Mutating a minibinder against a Bacteroidota thioredoxin family protein

The binder covered a patch on a thioredoxin family protein from Bacteroidota, made up of the tryptophan and prolines of its Trp-Cys-Pro-Pro-Cys motif and two neighboring loops with exposed backbone.

Target: MKNYLLLILTVAFTAFISCSQNKSSNEHGWINNYEKGLEIAKQENKHVFLFFTGSDWCPPCKKLHHDVLETPEFEQFAKDNLVLVLMDFPRKPENKLSAEQTKYNKSMSRKFAVRGFPTAVILDKDGKEINRWVGYRPTDLQSTLDKYRDAIK

Starting binder, 65 residues: QDFDYDAFFEEMKKYLNDDDFEKLKDKIAKNFEENGPSMFMMEEEFDEFSDEEFELYIKLYEKYQ

Predicted starting complex, target first:
Amino acid sequence: MKNYLLLILTVAFTAFISCSQNKSSNEHGWINNYEKGLEIAKQENKHVFLFFTGSDWCPPCKKLHHDVLETPEFEQFAKDNLVLVLMDFPRKPENKLSAEQTKYNKSMSRKFAVRGFPTAVILDKDGKEINRWVGYRPTDLQSTLDKYRDAIK
Amino acid sequence: QDFDYDAFFEEMKKYLNDDDFEKLKDKIAKNFEENGPSMFMMEEEFDEFSDEEFELYIKLYEKYQ
């Protein structure tokens, strides 16, 4: 298992350096696999931000995404400190995930005992849950960011 | 700021017959009471909603949030 991680990182590292230099801060950095996210977090000494959402239907989810997750402030914080893992549950036909990804996302919601959306979970690089937030009540950006910053101190 | 539950349900009532309204109200009100308006139910909780009922709920939620 460690050999897979080293081999994957070695191959991905060479190609990733070439590609990652051109990514936009608004559309990049989210992955859809928690185990890979944890591997990256361990290698880069970061926390995991695990986000359960209904991206195309859930109003508080869309509000959190717009108010916080799309901001330059969150993007800079995440770049330095987090591996972003998205567990999405879309409903519109044009946004449907593969059957495999849908099943995986449902299994993750059970693993983490997710009761509803949005749910944000911060875990350390060893997979220990540090804190979680369920729902989103619009507040100022800085108070929301401070909760995330405090979780990784 | 605060979610106007009464206005939300009074407007929803206009679009549904009495039986359908009472079914949806019971489920939605239970979620509001247990979790408040800041958390939405898991996507499978909407399997009992018709597409029209689901879209109505989302539209009115967005109006009254």

Every structure here was predicted, and every outcome was inferred from those models rather than measured.

At the start, the binder's Ser38 and Phe40 made backbone hydrogen bonds with target Tyr136 and Phe117, respectively, while its third and fourth helices covered target Trp57, Pro59 and Pro60. Each step mutated the best binder so far, the parent.

The first step changed Asn31 to His and Met41 to Ala. Asn31, in the second helix, had no steady contact, and Met41, in the following loop, grazed target Trp57 and Phe117. The variant was predicted to associate far more readily and became the parent. His31 only brushed target Arg115 and Gly116, but Ala41 settled against target Val114 through Phe117, bonding backbone to backbone with Arg115. The pose shifted, and binder Pro37 took over from Ser38 the bond to target Tyr136. A smaller residue 41 may have let the backbones approach, though neither mutation was tested alone.

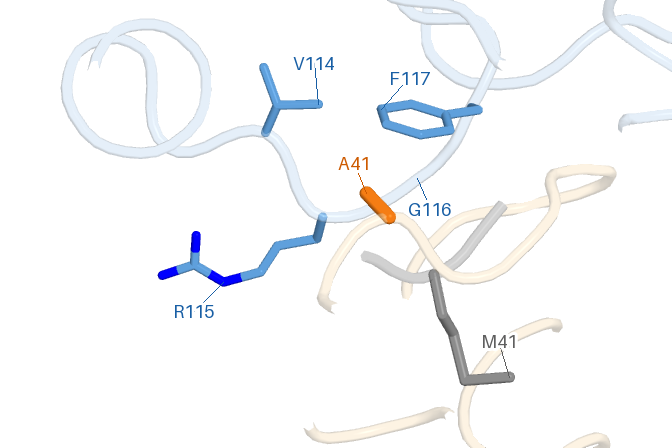
Met41 to Ala by target Val114 through Phe117, the old binder overlaid on the new pose, with the old side chain gray, the new orange and target residues blue. These views use one predicted model apiece and draw its polar contacts as dashes; the text goes by what most predictions agree on, which may be fewer bonds.

Next came Glu45 to Asp, at a third-helix position with no steady target contact. The computed verdict was neutral, and the parent stayed. Asp45 found no partner either, so the acid's length probably mattered little.

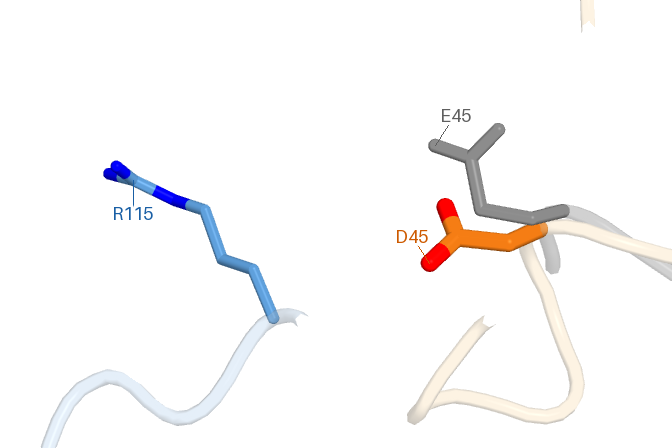
Glu45 to Asp, with target Arg115.

Step three paired Phe3 to Ile with Ala41 to Ser. Phe3, near the amino terminus, grazed target Arg137, and Ala41 lay against target Val114 through Phe117. The variant was modelled as engaging less strongly than the parent. Ile3 lost contact, while Ser41 kept alanine's contacts and added hydrogen bonds to the backbone of target Val114 and Arg115. Those may not have repaid stripping water from the hydroxyl, or losing Phe3 may have been responsible.

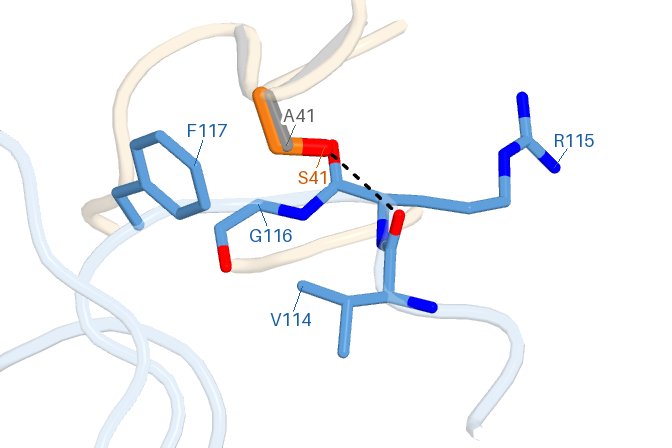
Ala41 to Ser, with target Val114 through Phe117.

Step four combined Ala41 to Lys, in that same site, with Phe46 to Asp, replacing a third-helix ring that rested on target Trp57. The prediction was far worse. Lys41 only skimmed the target, without the backbone bond, and Asp46 made no steady contact. The pose moved, returning the bond with target Tyr136 to binder Ser38. A long cation plausibly fitted poorly beside target Arg115, though Asp46 may have contributed.

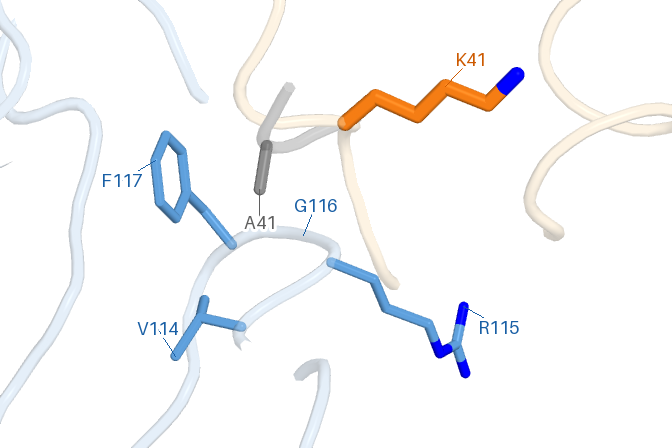
Ala41 to Lys, with target Val114 through Phe117.

Step five changed Phe40 to Pro, at a loop position lightly touching target Trp57, Arg115 and Phe117. In the prediction, the variant performed far better than the parent and replaced it. Pro40 touched the same residues just as lightly, so contacts did not explain the gain. Proline restricts the backbone and may have held the loop in its bound shape.

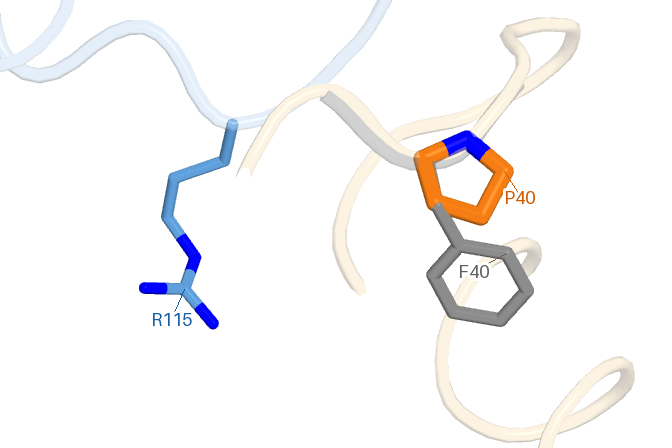
Phe40 to Pro, with target Arg115.

Ile58 to Ala shortened a fourth-helix side chain seated on target Trp57 and Pro59. This was expected to weaken binding greatly. Ala58 reached only Pro59, and a new salt bridge from binder Asp51 to target Arg91 apparently could not offset the lost hydrophobic contact.

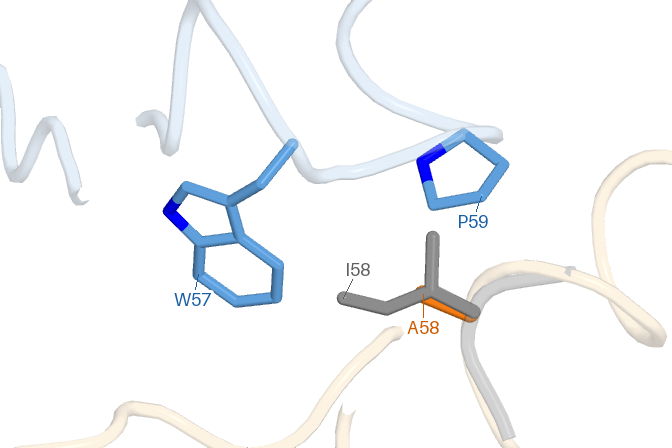
Ile58 to Ala, with target Trp57 and Pro59.

Ile58 to Phe put an aromatic ring in the same place. This variant was predicted to associate far less readily than the parent. Despite its size, Phe58 only grazed target Trp57 and Pro59. Taken with alanine, this suggested that isoleucine's particular shape mattered.

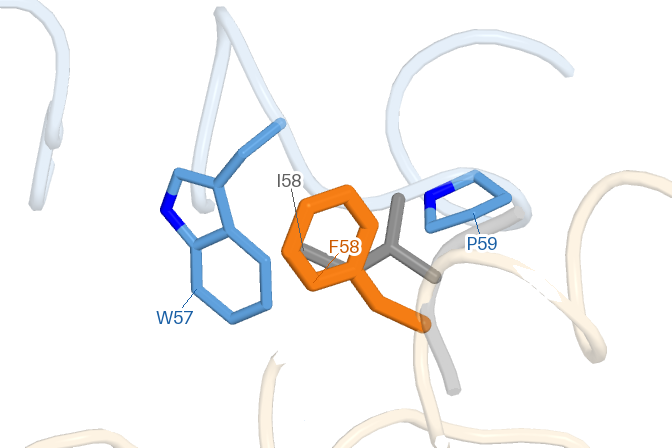
Ile58 to Phe, with target Trp57 and Pro59.

Step eight changed Pro40 to Lys, where proline had brushed target Trp57, Arg115 and Phe117. The computed verdict was strongly unfavorable. The binder could no longer be placed reliably, which fitted the idea that proline organized the loop, although the added charge might also have hurt.

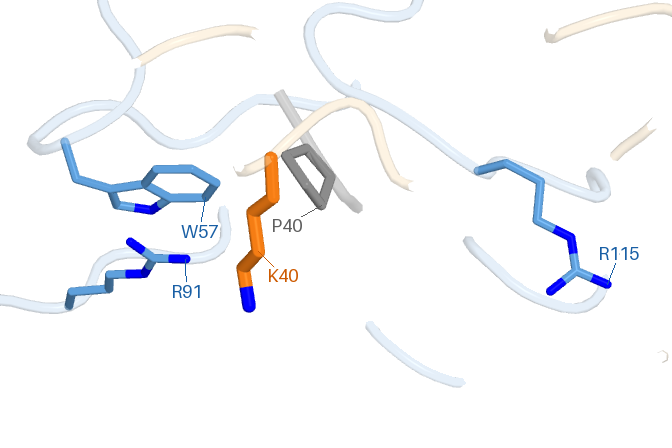
Pro40 to Lys, with target Trp57, Arg91 and Arg115.

Step nine made two loop mutations, Pro37 to Glu and Ser38 to Asp. Pro37 lay along target Gly135 through Arg137, bonded to the Tyr136 backbone, and Ser38 sat on target Gly116. The prediction had the variant engaging far less strongly. No trustworthy pose emerged. Losing proline's rigidity or pressing carboxylates against target backbone could each have been costly.

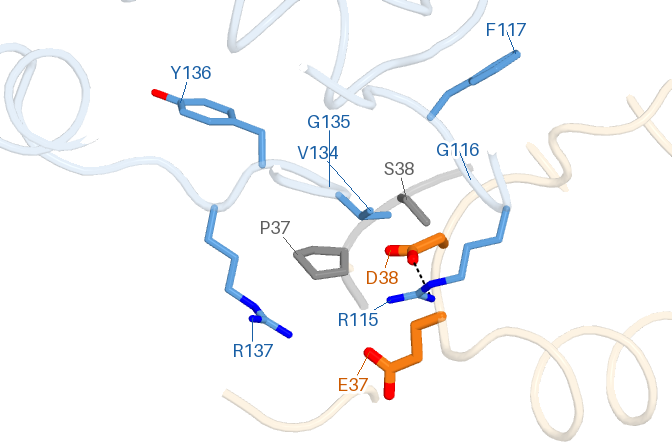
Pro37 to Glu and Ser38 to Asp, with target Arg115 through Phe117 and Val134 through Arg137.

Step ten joined Ser38 to Phe with Glu43 to Asp. Ser38 rested on target Gly116, and Glu43, in the third helix, formed a salt bridge with target Lys106. The computed result was far worse, and the binding mode was left uncertain. Crowding in the loop and an acid too short for its partner were both possible causes.

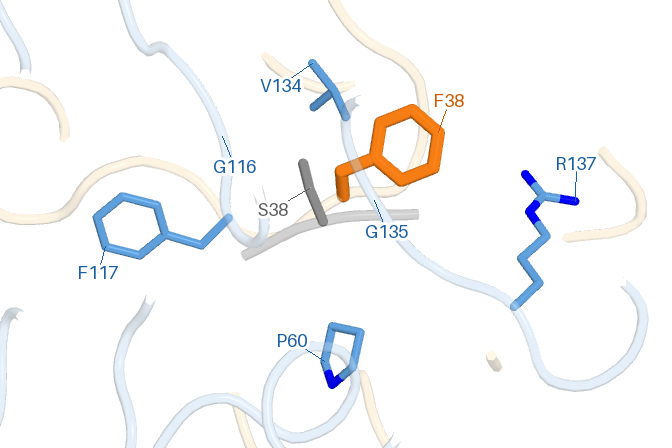
Ser38 to Phe, with target Pro60, Gly116, Phe117, Val134, Gly135 and Arg137.

Phe46 to Gln exchanged the ring lying on target Trp57 for an amide. The variant was predicted to perform better and became the parent. Gln46 hydrogen-bonded to target Arg91, and binder Gln65 gained a bond to the backbone of target Pro59. A polar group able to reach the arginine seemed to suit this spot; the shorter aspartate, tried alongside Lys41, had made no such contact.

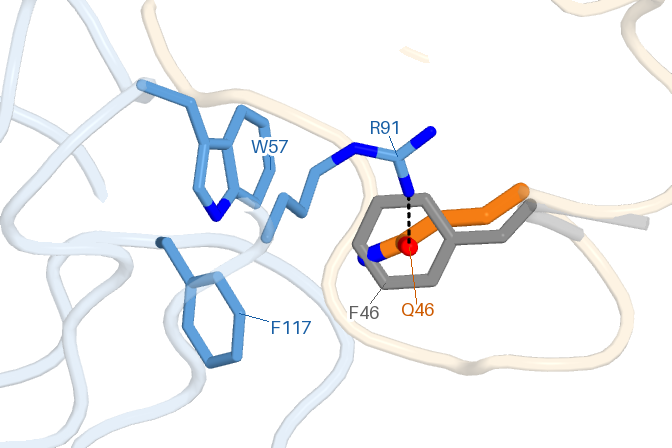
Phe46 to Gln, with target Trp57, Arg91 and Phe117.

Ser38 to Phe then came alone, again replacing the serine on target Gly116. It was expected to weaken binding greatly. Phe38 touched target Gly116 and Val134, and binder Glu62 gained a salt bridge with target Lys62, but binder Pro37 no longer rested against target Tyr136. The ring probably unseated its neighbor.

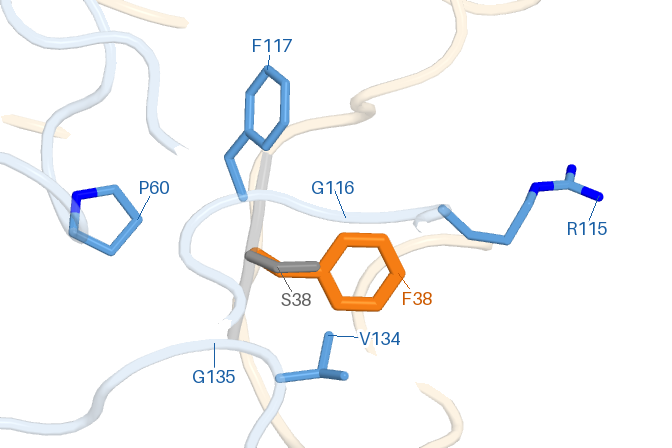
Ser38 to Phe, with target Pro60, Arg115 through Phe117, Val134 and Gly135.

Met39 to Arg altered a loop residue that by now lay across target Trp57, Cys58, Pro59 and Pro60 and shared a backbone hydrogen bond with target Phe117. The variant was predicted to associate far less readily. It had no dependable pose, presumably because this nonpolar surface accommodated a flexible thioether much better than a charge.

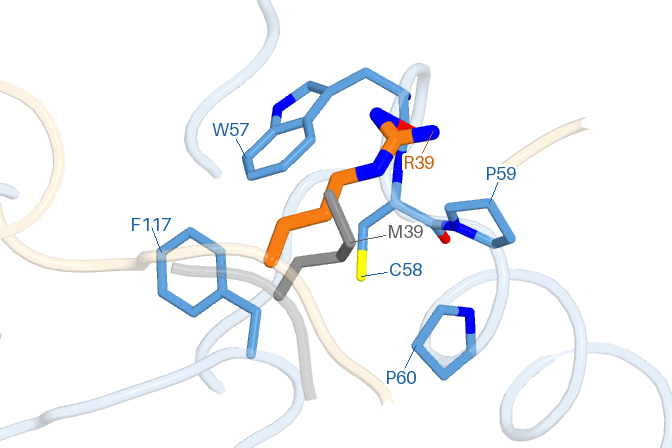
Met39 to Arg, with target Trp57 through Pro60 and Phe117.

Asn35 to Tyr enlarged a second-helix residue that grazed target Arg115 and Val134. The computed verdict was neutral, so the parent stayed. Tyr35 leaned on target Arg115, but binder Pro37 lost its hold on target Tyr136, and binder Gln65 its hydrogen bond to target Pro59. The gain and losses may have cancelled.

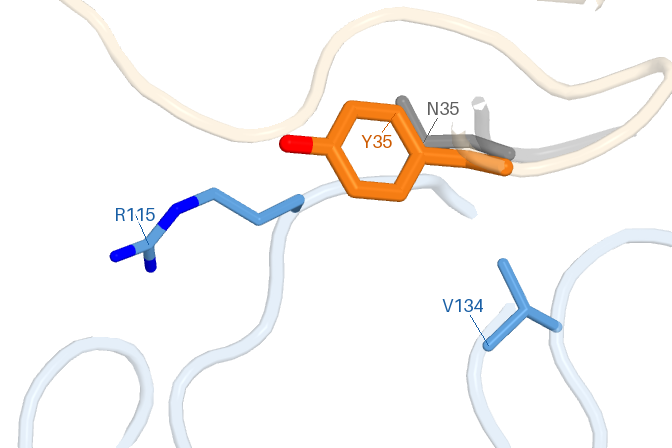
Asn35 to Tyr, with target Arg115 and Val134.

Ser38 to Ala removed the hydroxyl from the residue on target Gly116. The variant was modelled as engaging less strongly than the parent. Ala38 kept that contact, binder Pro37 gained one with target Gly135, and binder Met42 came off target Arg115. These changes gave no clear explanation, but small size alone seemed insufficient; the hydroxyl may have helped shape the loop.

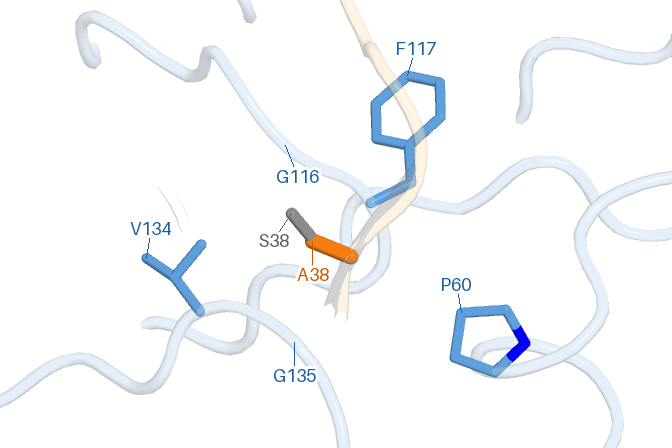
Ser38 to Ala, with target Pro60, Gly116, Phe117, Val134 and Gly135.

Tyr61 to Val replaced a fourth-helix ring covering target Pro59 and Pro60. The prediction showed no real difference, and the parent was kept. Val61 held only Pro59, while binder Pro37 picked up target Gly135, so the ring's reach to target Pro60 appeared dispensable.

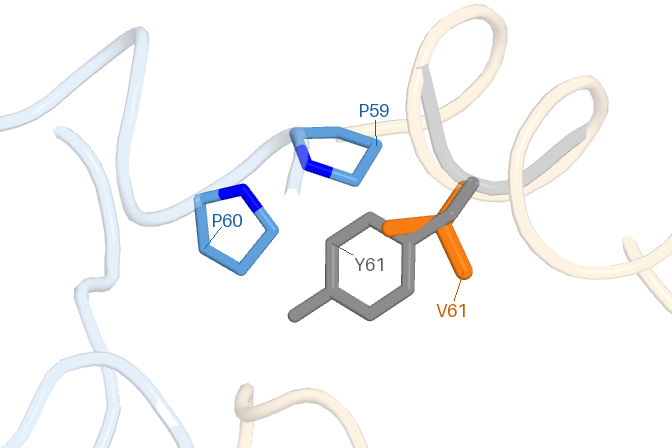
Tyr61 to Val, with target Pro59 and Pro60.

Ser38 to Tyr and Ala41 to Leu enlarged two loop residues, the first lying on target Gly116 and the second along target Val114 through Phe117. The variant was predicted to perform far worse than the parent. It could not be positioned with confidence. Bulk at either site may have held the backbones apart.

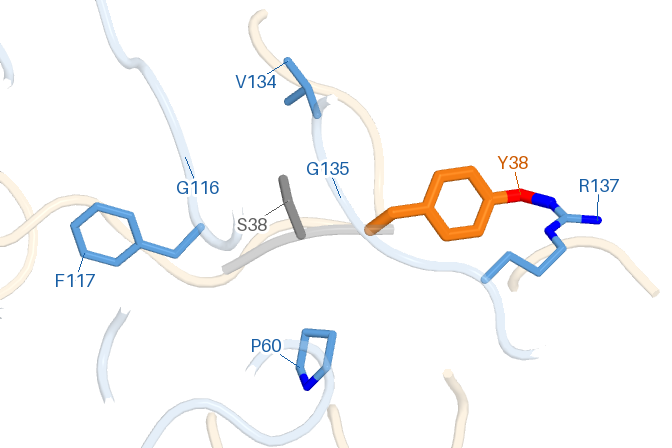
Ser38 to Tyr, with target Pro60, Gly116, Phe117, Val134, Gly135 and Arg137.

The best design came from step eleven and carried Asn31 to His, Phe40 to Pro, Met41 to Ala and Phe46 to Gln. It was predicted to bind far better than the start, through a confidently modelled interface.

Final binder: QDFDYDAFFEEMKKYLNDDDFEKLKDKIAKHFEENGPSMPAMEEEQDEFSDEEFELYIKLYEKYQ

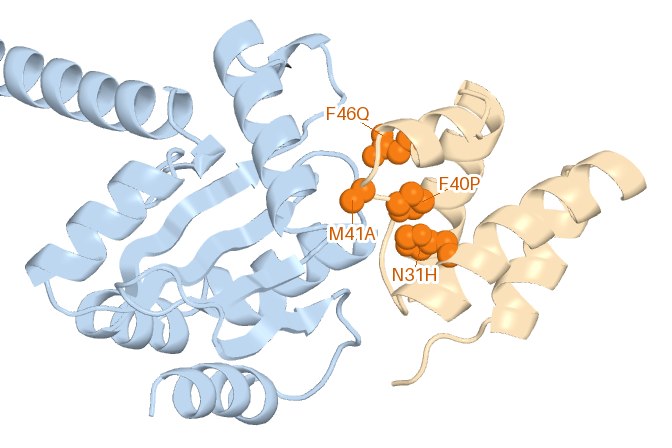
The final complex, with the target pale blue, the binder pale orange and the side chains changed from the start as orange spheres.

Overall, the predictions favored a closely fitting binder loop, with Pro37, Met39 and Ala41 making backbone hydrogen bonds to target Tyr136, Phe117 and Arg115, respectively. In that loop they preferred serine at 38, nonpolar methionine at 39, proline at 40 and probably a small nonpolar residue at 41, although that position was never mutated alone. Beyond it, binder Phe54 and the branched Ile58 covered target Trp57, glutamine at 46 reached target Arg91, and binder Glu43 and Glu44 paired with target Lys106 and Arg110. Binder positions 35, 45 and 61 tolerated the substitutions tried. The predictions argued against bulk at 38 and probably 41, new charges from 37 through 41, and either shrinking Ile58 or making it aromatic.